Designing an antibody against a bacterial DUF2442 domain-containing protein

The site on this DUF2442 domain-containing protein posed a problem of mixed chemistry. An acidic stretch lay beside a helix bearing arginine, proline and asparagine, so a binder had to accommodate both signs of charge while covering nonpolar surface. Burying a polar group costs it its water, and the interface must offer something in return.

Target sequence: MGILAIRADERVKDVRFTEETISVDLMDGRTITVPLVWYPRLLNATPEQRSQWKVSGGGYGIHWEEIDEDLSTEGMLRGAPAPRQNLSAAEGLAT

Starting antibody Fv: VH: QVQLVQSGAEVKKPGASVKVSCKASGYTFLFDRIHWVRQAPGQGLEWMGYIRLDNGKTKYNEKFKGKATMTSDTSASTAYMELSSLRSDDTAVYYCARTYGHIYGFAYWGQGTTVTVSS VL: DIVMTQSPSTLSASVGDRVTITCKASQSVIILVAWYQQKPGKAPKLLISDASNLQSGVPSRFSGSGSGTEFTLTISSLQPDDFATYFCQQSLRLPYTFGQGTKLEIK

All structures and outcomes here were computed, and none was confirmed by experiment. Numbering runs sequentially along each chain. Binder residues are marked VH or VL, and unmarked residues belong to the target. Each candidate was built on and compared with the working design, initially the starting antibody.

1. The first candidate combined VH F31H, VL I30G and VL I31L. VH F31 had covered G57, Y60, G61, L71 and S72, VL I30 had rested on N44, and VL I31 had grazed N44 and R84. From what the model said, the set likely had little effect on binding, and it was not kept. VH H31 lay against D70, the VL positions made little contact, and VH H102 gained a hydrogen bond to E69, perhaps offsetting the lost packing.

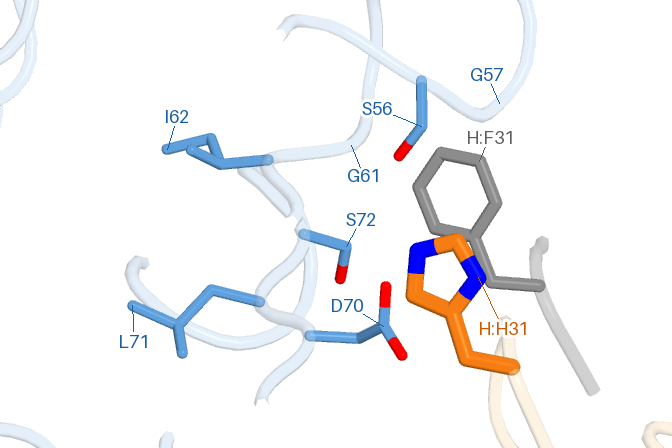
VH F31H, with the old side chain gray, the new one orange, and target residues including G61, D70 and S72 blue. Throughout, dashed lines are the polar contacts of just the one model drawn; the text follows the consensus of the predictions, so the two can differ.

2. VH Y50N was paired with VL N53W. VH Y50 had both leaned on and hydrogen-bonded to D68, while VL N53 had bonded to the P83 backbone. Predicted binding worsened, and the pair was dropped. The antibody shifted, VH N50 kept only the hydrogen bond, and VL W53 found no lasting partner. Either the lost ring or the lost backbone bond could have been responsible.

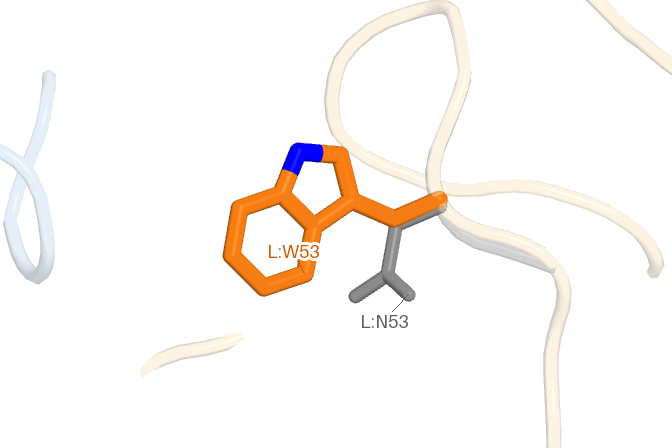
VL N53W, with the old binder laid onto the new pose and no target residue near enough to draw.

3. VH F31Y, VH R33H and VH H102L came together. VH F31 had covered the patch around G61, VH R33 had formed salt bridges with D68 and D70, and VH H102 had touched Y39. The model indicated greatly impaired binding, and the working design stood. The antibody could not be placed reliably, so no new contacts could be read. Removing a positive charge from between acidic residues was a plausible but unisolated cause.

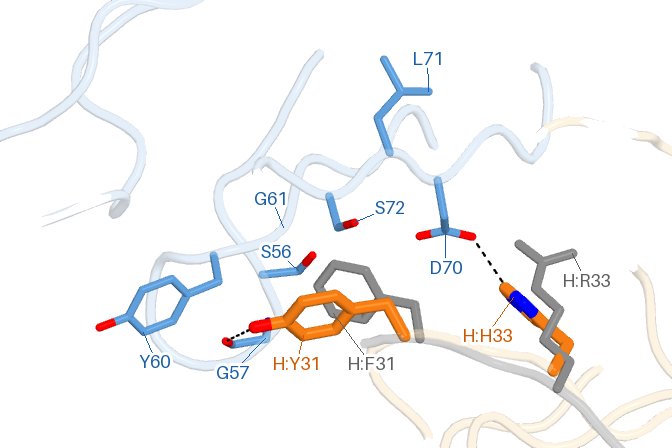
VH F31Y and VH R33H, with target residues including Y60, G61 and D70.

4. VH Y50K replaced the tyrosine against D68, and VL S52Q changed a residue with no regular target contact. According to the model, these replacements likely diminished binding, and they were discarded. VH K50 formed a salt bridge with D68, VL Q52 stayed unengaged, and VH R33 lost its bond to the D68 backbone as the antibody moved. As in candidate 2, a polar contact may have been an incomplete substitute for the ring.

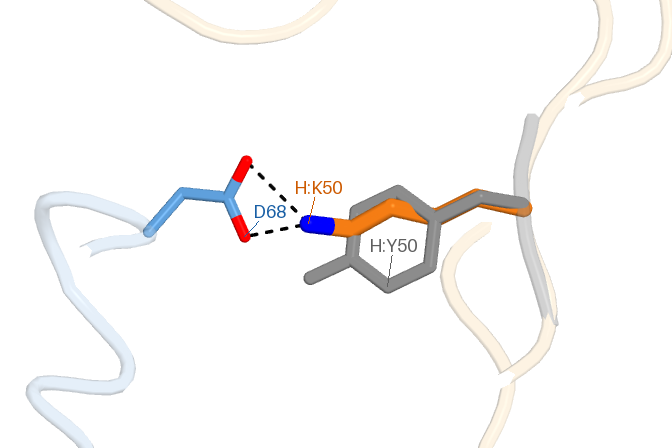
VH Y50K beside D68, with the old binder laid onto the new pose.

5. This candidate carried VH I103W, VH Y104D and VL L92I. VH I103 had lacked a stable contact, VH Y104 had nestled against P40, R41 and E69 with hydrogen bonds to E69 and the R41 backbone, and VL L92 had brushed R41 and I67. Predicted binding held, and nothing was carried forward. VH W103 reached P40, A82 and P83, VH D104 formed a salt bridge with R41, and VL I92 remained peripheral. The new contacts may have compensated for the tyrosine.

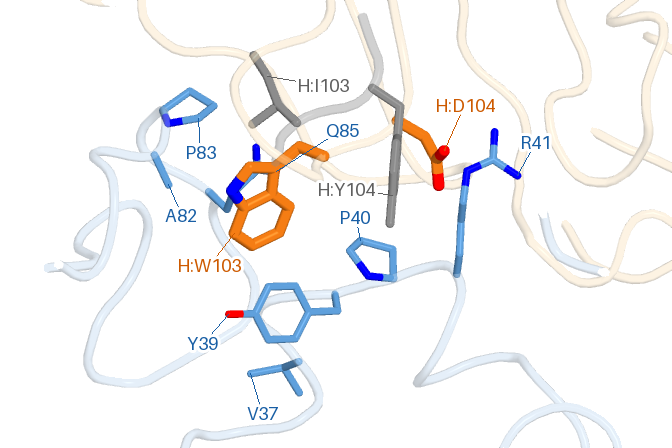
VH Y104D and VH I103W, with target residues including P40, R41, A82 and P83.

6. VL L32I alone altered a leucine lying against P40 and R41. The model returned essentially unaltered binding, so the leucine stayed. Isoleucine touched the same residues, suggesting that this spot tolerated either branching pattern.

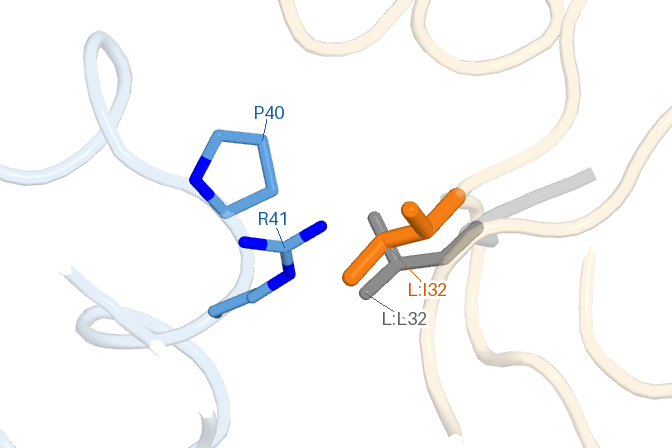
VL L32I beside P40 and R41.

7. VH Y104H alone replaced the tyrosine that met P40, R41 and E69. By the model's account it likely diminished binding, and it was set aside. In a shifted pose, histidine retained only the P40 contact. The likely cost was giving up the R41 and E69 interactions with nothing gained elsewhere.

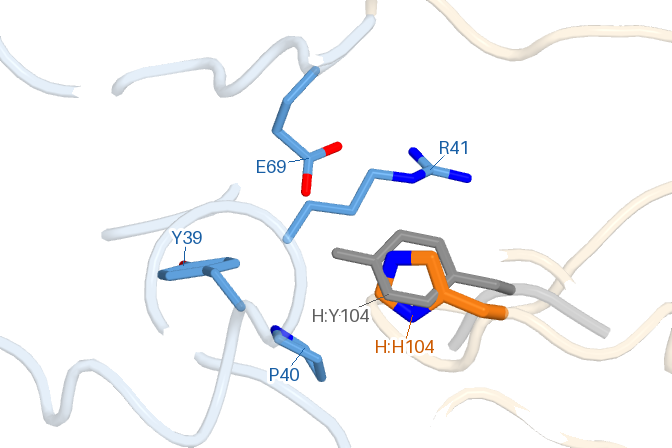
VH Y104H among Y39, P40, R41 and E69.

8. VL L54Y changed an unengaged leucine, while VL Y96R replaced a tyrosine hydrogen-bonded to R41 and D68. Binding was predicted to hold, and the working design was unchanged. VL Y54 touched and hydrogen-bonded to N86, and VH K57 gained polar contacts with H63 and E65. VL R96, however, sat near the like-charged R41, so gains and penalties may have cancelled.

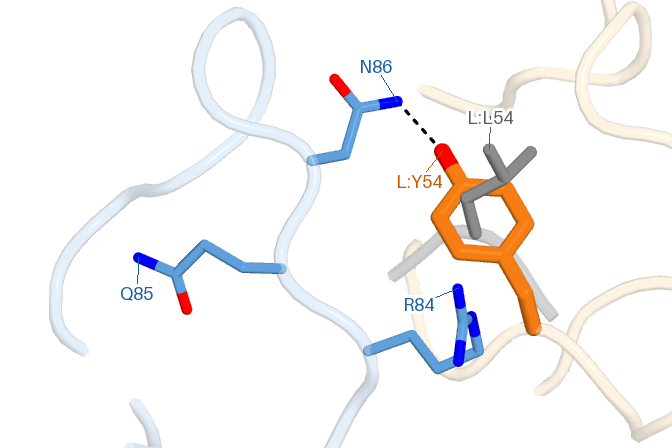
VL L54Y with R84, Q85 and N86.

9. VL I30G, now alone, removed the side chain resting on N44. The model showed about the same binding, and the replacement was not adopted. Glycine only skimmed N44, which suggested that the isoleucine contact had been worth little.

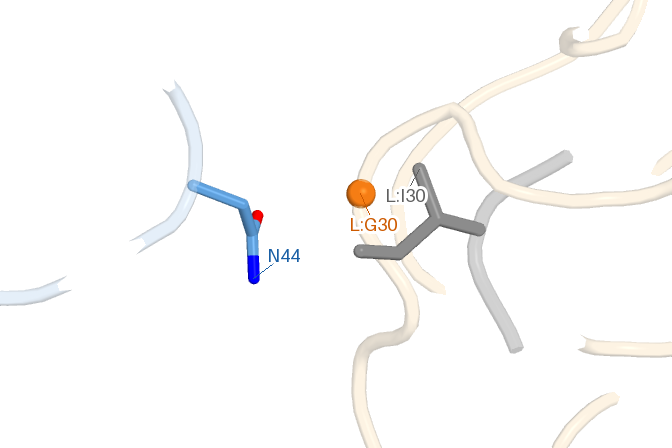
VL I30G beside N44.

10. VL L54Y was also tried singly, at the leucine that had no lasting target partner. From what the model said, it likely made no real difference to binding, and it was not retained. This time the tyrosine lay against R84 rather than N86, a variability consistent with a loose contact at the rim.

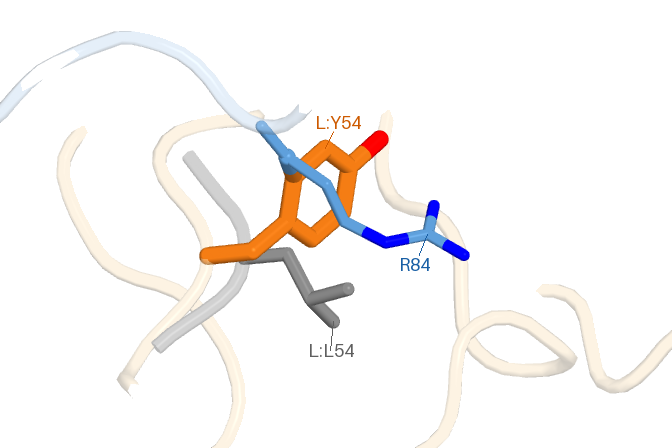
VL L54Y beside R84, with the old binder laid onto the new pose.

11. VH F31H, VH H102S and VH Y104N changed the rings that met the G61 patch, Y39 and the R41 region, respectively. Predicted binding worsened, and the set was dropped. VH H31 hydrogen-bonded to S56, VH S102 still touched Y39, and VH N104 bonded to R41. Packing was lost at VH positions 50, 100 and 104, which may have outweighed these bonds, although no single replacement could be blamed.

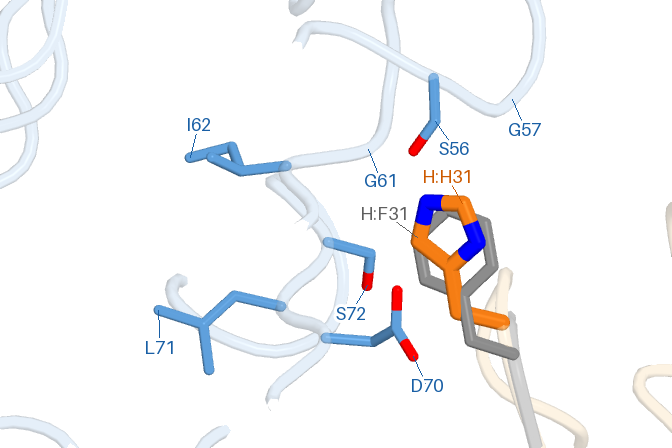
VH F31H, with target residues including S56, G61, D70 and S72.

12. VL L92W enlarged a leucine that had only brushed R41 and I67. The model indicated improved binding, and this became the working design. The antibody resettled with tryptophan against R41 and N44. Its broad ring probably covered helix surface that leucine, or the isoleucine of candidate 5, could scarcely reach.

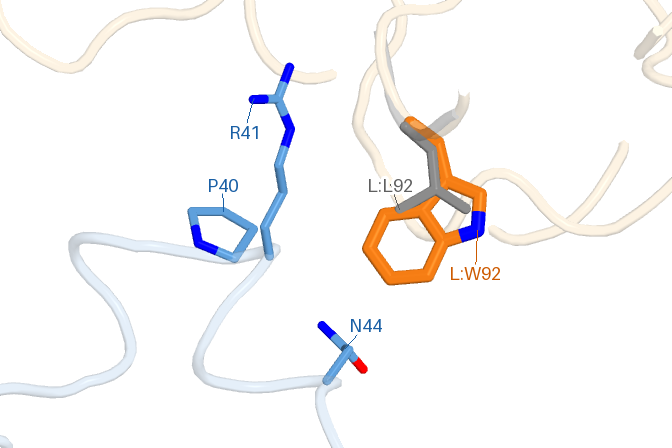
VL L92W with P40, R41 and N44, the old binder laid onto the new pose.

13. VH Y27A, VH R52H and VH K59P were combined. VH Y27 had made no consistent contact, whereas VH R52 and VH K59 had formed salt bridges with D70 and E65, respectively. The model suggested that binding likely diminished, and none was kept. VH H52 managed a hydrogen bond to D70, but VH A27 and VH P59 were unengaged. Lost charge pairing was a reasonable explanation, though proline could also have strained the backbone.

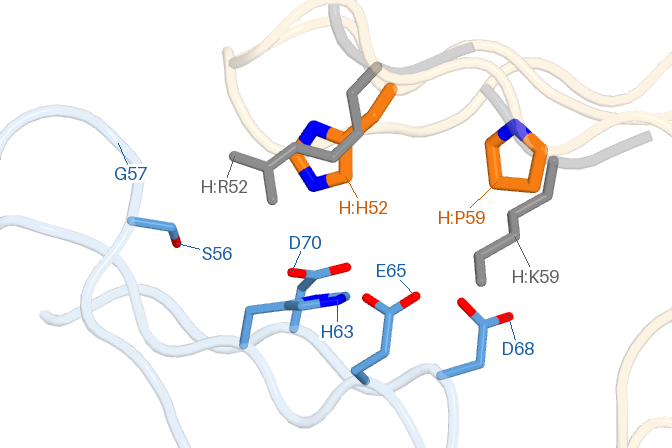
VH R52H and VH K59P, with target residues including E65, D68 and D70.

14. VL W92T exchanged the tryptophan on R41 and N44 for a small polar residue. Binding worsened in the prediction, so tryptophan remained. Threonine hardly reached R41, and new contacts from VH H102 and VH I103 apparently did not make up the difference. This supported the inference that the position benefited from a large side chain.

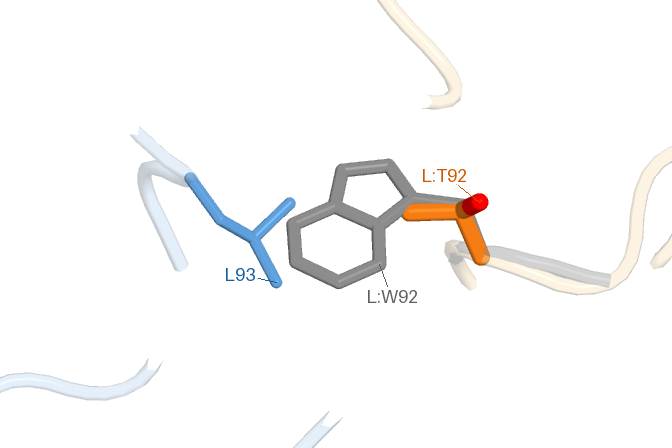
VL W92T with target L93, the old binder laid onto the new pose.

15. VL I30G was joined by VL L94Q, changing residues that had rested on N44 and D68, respectively. The model returned improved binding, and both entered the working design. VL Q94 hydrogen-bonded to D68, VL L32 reached N44 as VL G30 largely withdrew, and VH H102 bonded to E69. An amide plausibly suited the carboxylate better than leucine had. Still, glutamine was never tried alone, and glycine had been neutral only in an earlier background, so the credit belonged to the pair.

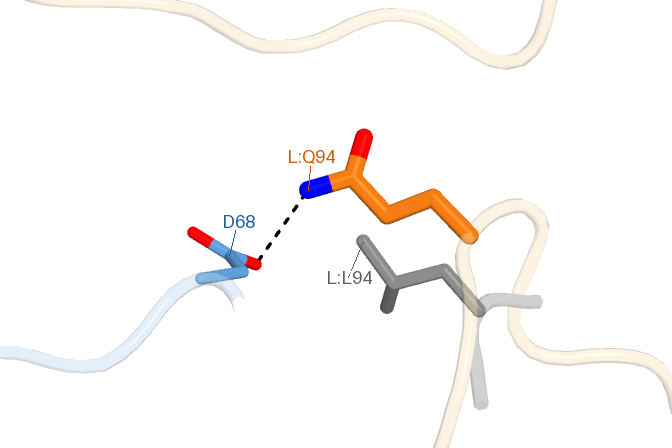
VL L94Q beside D68.

16. This candidate carried VH K59R, VH Y104A and VL L32I. In the working design, VH K59 had paired with E65, VH Y104 had touched R41 and bonded to E69, and VL L32 had covered P40, R41 and N44. According to the model, the set likely enhanced binding, and all of it was carried forward. VH R59 bridged E65 and D68, VL I32 kept the leucine's partners, and VH A104 had no lasting contact. New hydrogen bonds ran from the backbones of VL V29 and VL I31 to N44, and from that of VL W92 to R41. Such gains, absent in candidate 7, may have outweighed losing the tyrosine, but the individual contributions were unresolved.

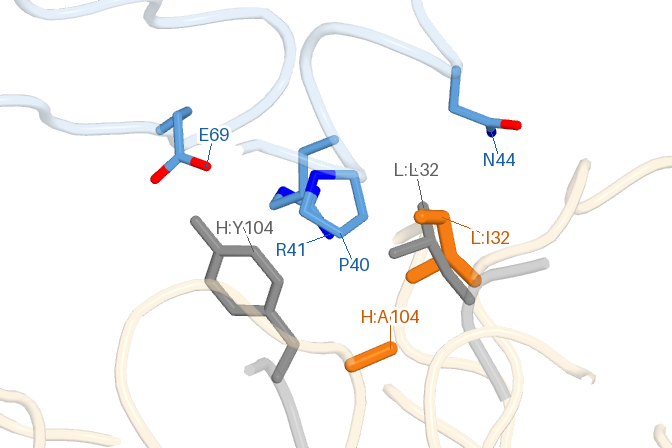
VL L32I and VH Y104A with P40, R41, N44 and E69.

17. VH L30V, VL S91Y and VL Q94G came together. VH L30 had touched S72, the VL S91 backbone had bonded to R41, and VL Q94 had bonded to D68. Predicted binding worsened sharply, and the working design stood. VH V30 and VL Y91 preserved the old contacts, but VL G94 lost D68 and, as the antibody moved, VH K57 lost its salt bridge with E65. These losses or the tyrosine's bulk may have contributed, though the contacts did not fully explain so large a drop.

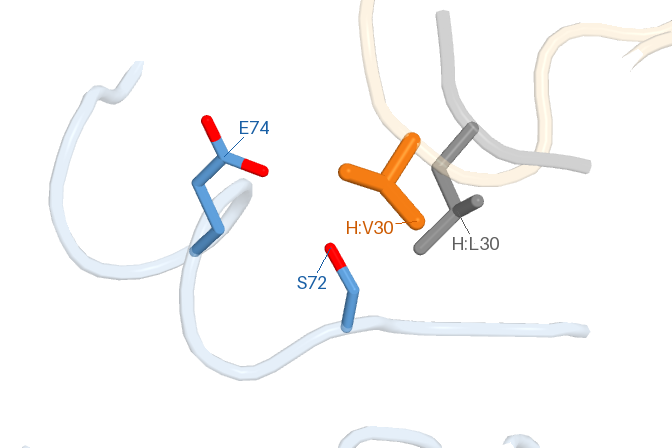
VH L30V with S72 and E74.

The best design overall was candidate 16, predicted to bind far better than the start. It carried VH K59R, VH Y104A, VL I30G, VL L32I, VL L92W and VL L94Q.

Final design: VH: QVQLVQSGAEVKKPGASVKVSCKASGYTFLFDRIHWVRQAPGQGLEWMGYIRLDNGKTRYNEKFKGKATMTSDTSASTAYMELSSLRSDDTAVYYCARTYGHIAGFAYWGQGTTVTVSS VL: DIVMTQSPSTLSASVGDRVTITCKASQSVGIIVAWYQQKPGKAPKLLISDASNLQSGVPSRFSGSGSGTEFTLTISSLQPDDFATYFCQQSWRQPYTFGQGTKLEIK

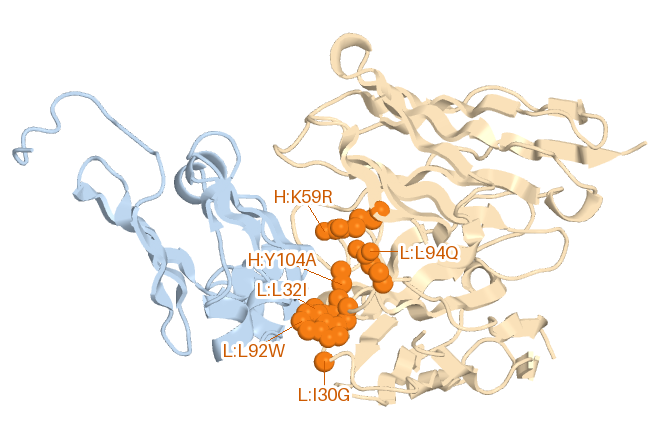
The whole final complex, with the target pale blue, the binder pale orange and side chains that differ from the start as orange spheres.

On the target's acidic stretch, the predictions favored positive charges and hydrogen-bond donors. VH R33, VH R52, VH K57 and VH R59 paired with E65, D68 and D70, while VH Y50 and VL Q94 bonded to D68. On the helix, they favored a large aromatic at VL 92, the best-isolated gain, beside a branched nonpolar residue at VL 32 and backbone hydrogen bonds to R41 and N44. VH F31 and VH H102 supplied further packing, although their separate worth was not established.

The predictions argued against shrinking VL W92, and against combinations that removed the basic VH residues, the VH Y50 ring or the VL Q94 amide. VH Y104 appeared dispensable only when other contacts compensated. Changing rim contacts at VL 30 or VL 54 alone did little for predicted binding.